# Editing a minibinder against a Clostridiaceae GntR family regulator

The target was a GntR family transcriptional regulator from Clostridiaceae.

Target sequence: MLDFSDLQMNDLSPIYTQIVRYVKIRILRKDVANGEELPSRRILSATLGVNPNTIQKAYRIMEEEGFIVTYLGSKSILQFDDPTVEMIREDLLRGELSAFISEVKKMGYDRDKTCTLIREFWEKY

Starting binder: NEEARLLEKQKFAELKILQKKQNRIFAAYKAAGGKKYEAYQAAIAKVREGQRQVLDKYDRLIEEALQ

The two are predicted to dock like this:
């Protein structure tokens, strides 16, 4: 059973996107197995203190993206192959980059300043 | 329930076809050096639409068969 006990949510984005992102990160870190069962929508709702409809939306998005499968409308299981994992990685990385660029542009940074900061931070850590 | 199990098999068969299409689209995107991300996203969005339609259709039919 996939454990969500260490998921720390915030109010900066919709909760269903945070749940989907959390599962994706777990897959990329390889600390969950293909074939592992997700909690029922009721159990996860109680665990996270979140409306069951929000859990249902998150699970449906993951079904549509092809890395979970739901049996007879009730039991949801992680199901992914190597191409799907690499696709998740690409899409998440592109999302992180897009969000970063958007924010630094709001702060008035141009490309040259931003690249200088990235180079400096990368070298120091 | 035999009807529900037959519908589930049909659902998985259609989802498998779409999963193979998704894998081919991503492979083509990577073979092109990842340079046409917007075109890749548009192609994947069509696969996602197809998967949504399959899920909507079969999940309703399976629910009815289980009642």
């Amino acid at each position: 059973m996939l454990d969500f006990s260490d998921l720390q949510m915030n109010d900066l984005s919709p909760i269903y996107t945070q749940i989907v992102r959390y599962v994706k990160i777990r897959i990329l870190r390889k600390d969950v197995a293909n074939g592992e069962e997700l909690p029922s929508r009721r159990i996860l709702s109680a665990t996270l203190g979140v409306n069951p409809n929000t859990i249902q939306k998150a699970y449906r998005i993951m079904e549509e993206e092809g890395f979970i499968v739901t049996y007879l409308g009730s039991k949801s299981i992680l199901q992914f192959d190597d191409p799907t994992v690499e696709m998740i990685r690409e899409d998440l990385l592109r999302g992180e980059l897009s969000a970063f660029i958007s924010e630094v542009k709001k702060m008035g940074y141009d490309r040259d300043k931003t690249c200088t900061l990235i180079r400096e931070f990368w070298e120091k850590y | 329930n035999e009807e529900a199990r037959l519908l589930e098999k049909q659902k998985f068969a259609e989802l498998k076809i779409l999963q193979k299409k998704q894998n081919r689209i991503f492979a083509a995107y990577k073979a092109a050096g990842g340079k046409k991300y917007e075109a890749y996203q548009a192609a994947i969005a069509k696969v996602r639409e197809g998967q949504r339609q399959v899920l909507d259709k079969y999940d309703r039919l399976i629910e009815e068969a289980l009642q």

All structures and binding outcomes here were computed, not measured.

## Round 1: I44A + I62T

Binder I44 packed against target M87, and binder I62 against target L72. With both edits in the parent sequence (the best design so far), predicted binding held steady.

A44 made no consistent contact and T62 only grazed L72, so neither isoleucine seemed essential. The edits were not kept.

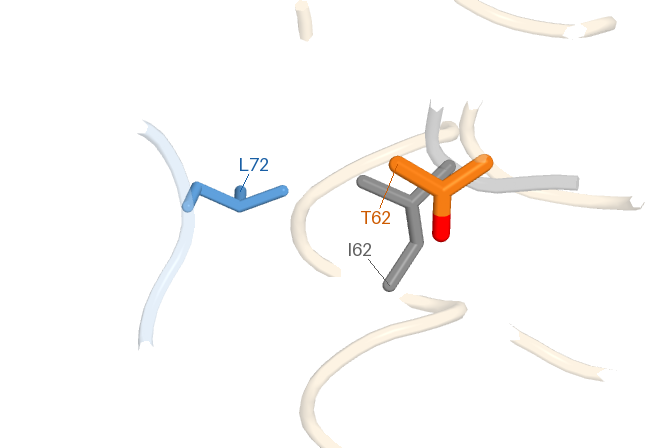
I62T beside target L72, with the old side chain gray, the new one orange and target residues blue. Here and below, any dashes link polar atoms that lie close in one sampled model; a bond that most other predictions lack is treated as absent in the text.

## Round 2: R48K

Binder R48 lay against target E65. R48K was expected to lower affinity sharply.

The variant could not be placed on the target with confidence, and it was dropped. Lysine kept the positive charge, so arginine's reach or its broad guanidinium group may have been what mattered.

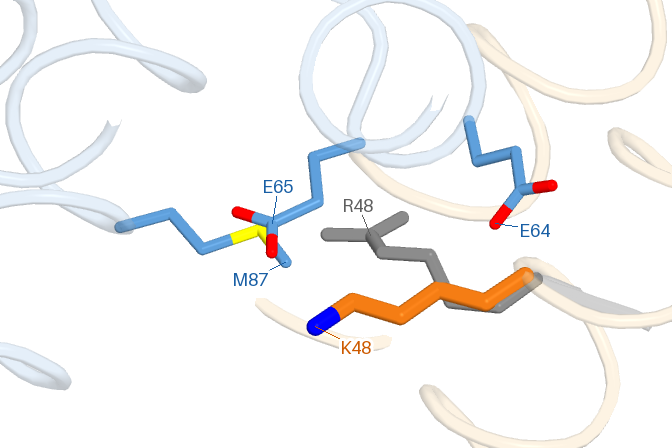
R48K, overlaid on the parent pose, near target E64, E65 and M87.

## Round 3: F26N + Y29K

Binder F26 rested on target E86, M87 and E90, while binder Y29 packed on E90 and hydrogen-bonded to E90 and R94. The predicted effect of the pair was much weaker binding.

No reliable complex emerged, and the parent stayed. Losing both rings plausibly stripped this patch of its packing, though neither edit could be blamed individually.

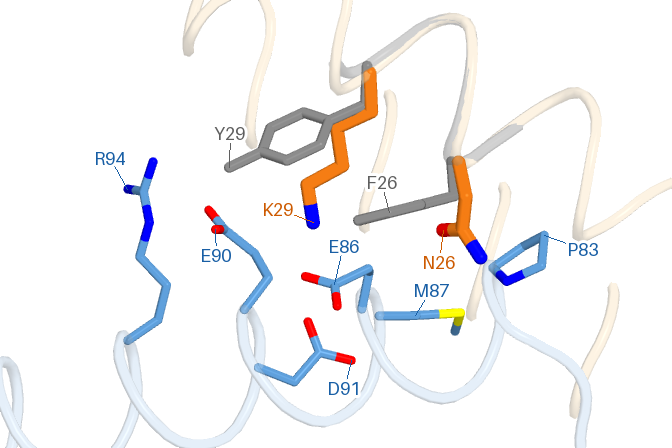
F26N + Y29K, overlaid on the parent pose, near target E86, M87, E90 and R94.

## Round 4: E8Q + R48Y

Binder E8 packed on target Y71 and L72 and hydrogen-bonded to the L72 backbone, while R48 touched target E65. The predicted outcome was a large loss of binding.

The binding mode was again uncertain, and both edits were discarded. Round 2 made the loss of R48 a suspect, but E8Q could also have contributed.

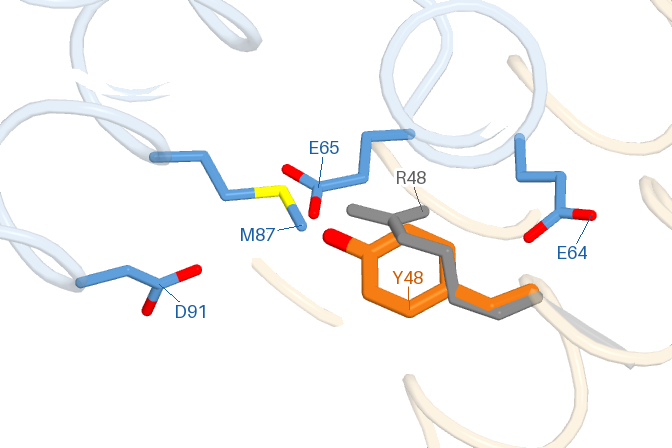
R48Y, overlaid on the parent pose, near target E64, E65, M87 and D91.

## Round 5: F26Y + L55R

Binder F26 covered target E86, M87 and E90, and binder L55 lay across target R60, E63 and E64. When the pair was introduced, predicted binding declined steeply.

Y26 no longer packed on E90, and R55 touched only E63. Binder K30 gained a salt bridge to E90, but binder K11 and Y40 lost their hydrogen bonds. Poorer packing at either edited site could explain the result, and neither edit was kept.

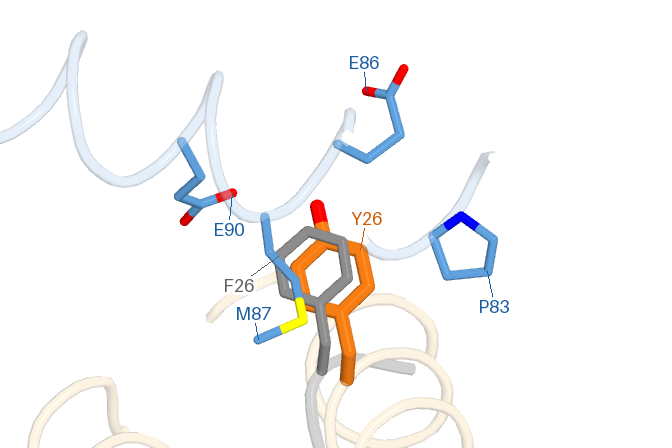
F26Y among target P83, E86, M87 and E90.

## Round 6: Q22R

Binder Q22 packed against target M87. Q22R was expected to raise affinity.

R22 kept that contact and added hydrogen bonds to target T84 and the backbone of target E65. The longer, positive side chain probably suited this acidic surface, enough to outweigh hydrogen bonds lost by binder Q19 and Y40. This became the parent sequence.

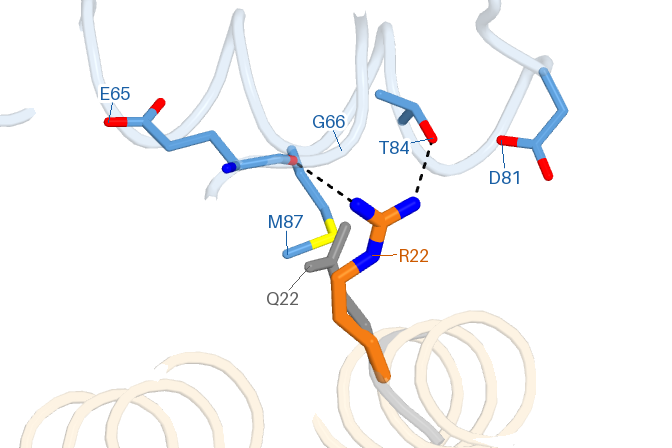
Q22R near target E65, T84 and M87.

## Round 7: F26R

Binder F26 still sat on target E86, M87 and E90. The predicted effect of F26R was weaker binding.

R26 packed on E86 and M87 and formed a salt bridge with E90, but binder Y29 lost its contacts with target E90 and R94. The new charge pair apparently could not replace what the phenyl ring and Y29 had provided together. F26 stayed.

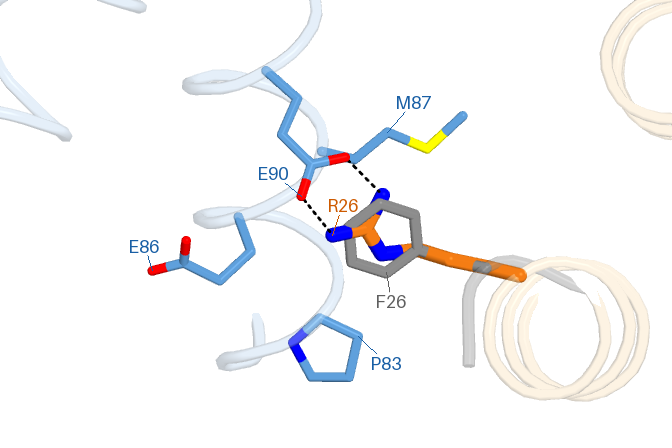
F26R among target P83, E86, M87 and E90.

## Round 8: R22Q + Q51R

Binder R22 touched target M87 and hydrogen-bonded to T84 and the E65 backbone, whereas binder Q51 only brushed target E64. The predicted outcome was a gain in binding.

R51 hydrogen-bonded to the backbone of target E64 and E65 and packed on E64 and G66. Q22 kept only the M87 contact, and binder Q19 and Y40 recovered their hydrogen bonds to target T84 and D91.

This became the parent sequence. Since R22Q undid round 6, it differed from the start by Q51R alone. E64 and E65 end a target helix, where free backbone carbonyls and acidic side chains likely welcomed an arginine. Position 51 seemed to reach that spot without disturbing other hydrogen bonds.

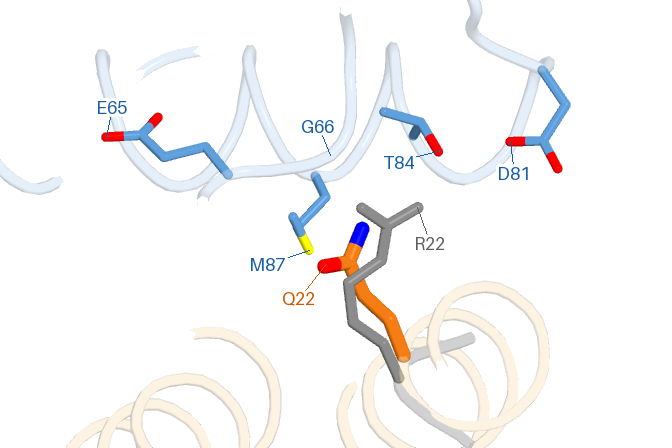
R22Q near target E65, T84 and M87.

## Round 9: R48Y

In the new parent, binder R48 packed on target E64 and E65 and formed a salt bridge with E65. When R48Y was introduced, modelled binding stayed about level.

Y48 gave up the salt bridge but packed on E64, E65 and M87. In contrast to round 4, E8 was intact and R51 was present, perhaps making R48 dispensable. The edit was not adopted.

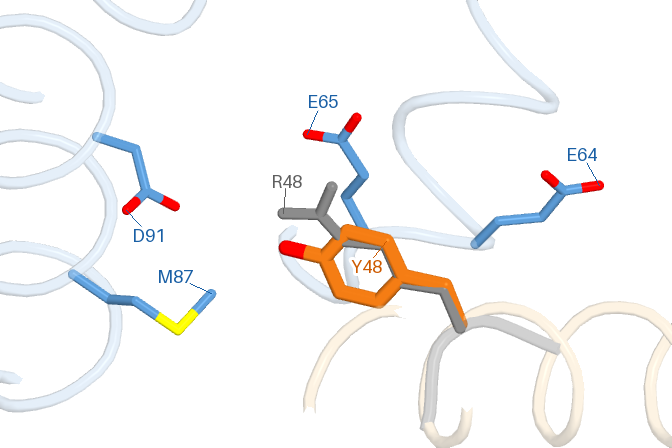
R48Y near target E64, E65, M87 and D91.

## Round 10: G34S

Binder G34, in the loop between the helices, hydrogen-bonded to target R94 through its backbone. G34S was expected to leave affinity intact.

S34 made the same bond, which needed no particular side chain. The parent was unchanged.

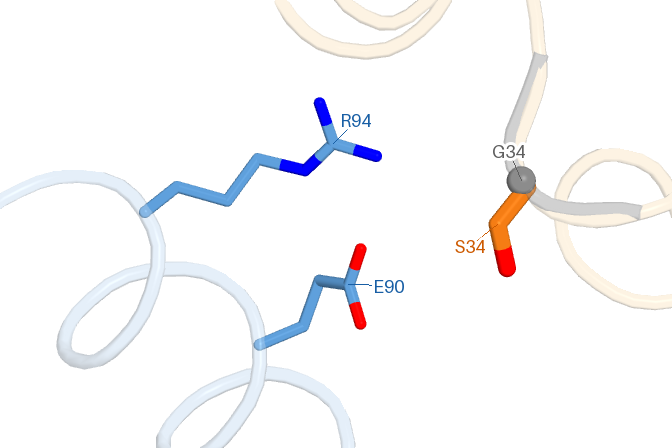
G34S near target E90 and R94.

## Round 11: R48Y + R51G

Binder R48 formed a salt bridge with target E65, and binder R51 held the backbone of target E64 and E65. The predicted effect of replacing both was far weaker binding.

The variant had no dependable placement and was dropped. R48Y alone had been tolerated, so R51G made the difference here. Glycine removed the side chain holding the target's helix end and may also have destabilized the binder's own helix.

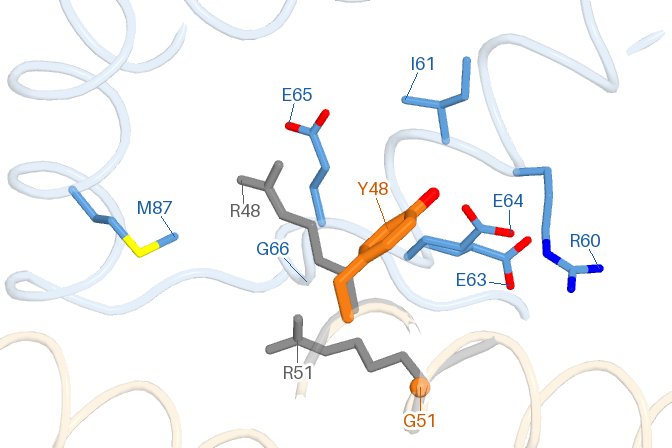
R48Y + R51G, overlaid on the parent pose, near target E64, E65, G66 and M87.

## Round 12: K11Q + R52K

Binder K11 hydrogen-bonded to the backbone of target T70. Binder R52 packed on target E64 and bonded to target R60 through its own backbone. The predicted outcome was no real change in binding.

Q11 hardly reached T70, and K52 kept only the E64 packing. Binder D59 gained a salt bridge to R60, possibly offsetting the losses. Neither edit was kept.

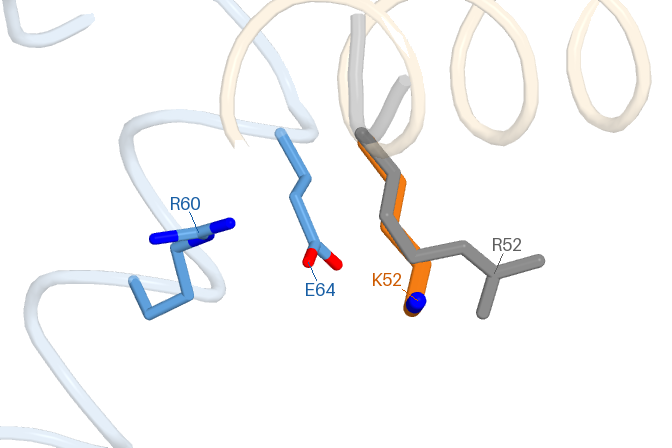
R52K beside target R60 and E64.

## Round 13: I62V

Binder I62 leaned on target L72. With I62V in the parent sequence, computed binding held steady.

The smaller valine still reached L72, which fitted the tolerance seen in round 1. I62 was retained.

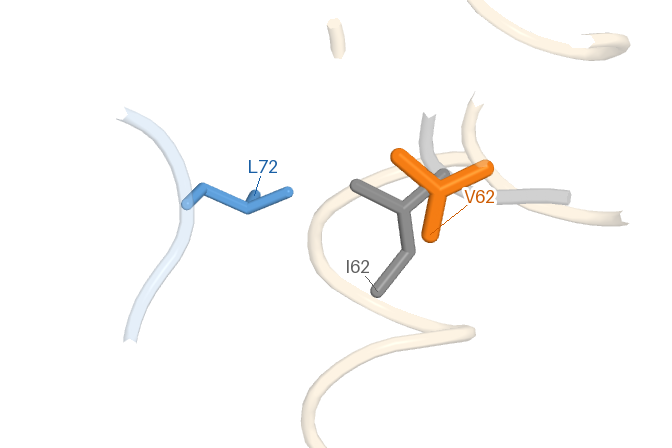
I62V beside target L72.

## Round 14: R5Y + R52E

Binder R5 skimmed target L72, while binder R52 contacted target R60 and E64. The pair was expected to leave affinity largely unchanged.

Y5 found no lasting contact. E52 kept the backbone bond to R60 and the packing on E64, despite bringing a negative charge close to that glutamate. Charge at position 52 seemed to matter little, and the parent stayed.

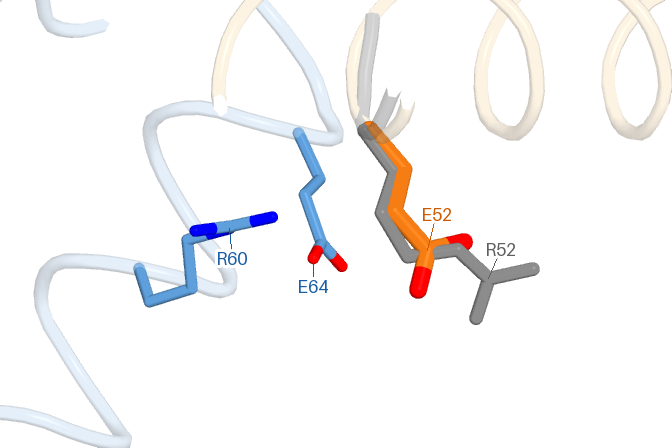
R52E beside target R60 and E64.

## Round 15: A4L

Binder A4 packed against target L72. The predicted effect of A4L was neither stronger nor weaker binding.

Despite its size, L4 made only glancing contact with L72, suggesting there was no pocket to fill at this edge. The edit was not carried forward.

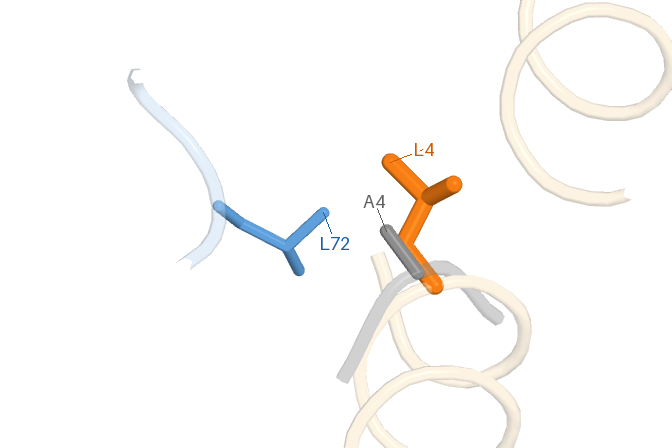
A4L beside target L72.

## Round 16: R48N

Binder R48 packed on target E64 and E65, with a salt bridge to E65. The predicted outcome of R48N was essentially unchanged binding.

N48 kept the packing without the salt bridge, and it was not adopted. Every replacement at position 48 had been tolerated with R51 present and very costly without it, suggesting that the arginines had overlapping roles, although lysine was never tried alongside R51.

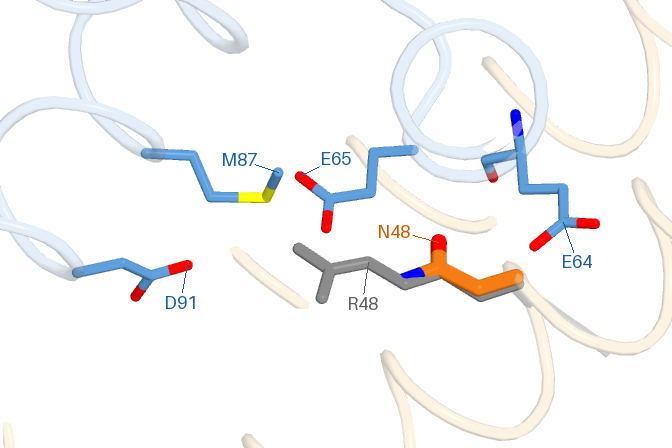
R48N near target E64, E65, M87 and D91.

## What the predictions favor for this target

The best design came from round 8 and carried Q51R as its only change. It had a confidently modelled interface and far better predicted binding than the start.

Final binder: NEEARLLEKQKFAELKILQKKQNRIFAAYKAAGGKKYEAYQAAIAKVREGRRQVLDKYDRLIEEALQ

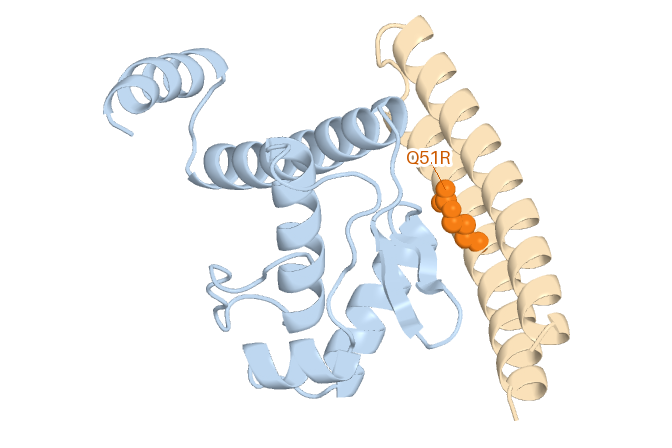
The final complex, with the target pale blue, the binder pale orange and the changed side chain, R51, as orange spheres.

Above all, the predictions favored an arginine that reached the target's acidic helix end at E64, E65 and G66. Binder position 51 served better than position 22, and with R51 present, position 48 accepted tyrosine or asparagine.

They also favored phenylalanine at binder position 26, over target E86, M87 and E90. Binder Y29, Y37 and Y40 supplied rings and hydrogen bonds along target E90, D91 and R94, though none was tested alone. Binder E8 and L55 were changed only in pairs that fared badly, so keeping them would be the cautious choice. Binder positions 4, 5, 11, 34, 44, 52 and 62 tolerated the edits tried, without a predicted gain.

The changes to avoid were replacing R48 without R51 in place, removing both arginines, and adding positive charge merely because the target was acidic. At position 26, trading a ring for a salt bridge lowered predicted affinity.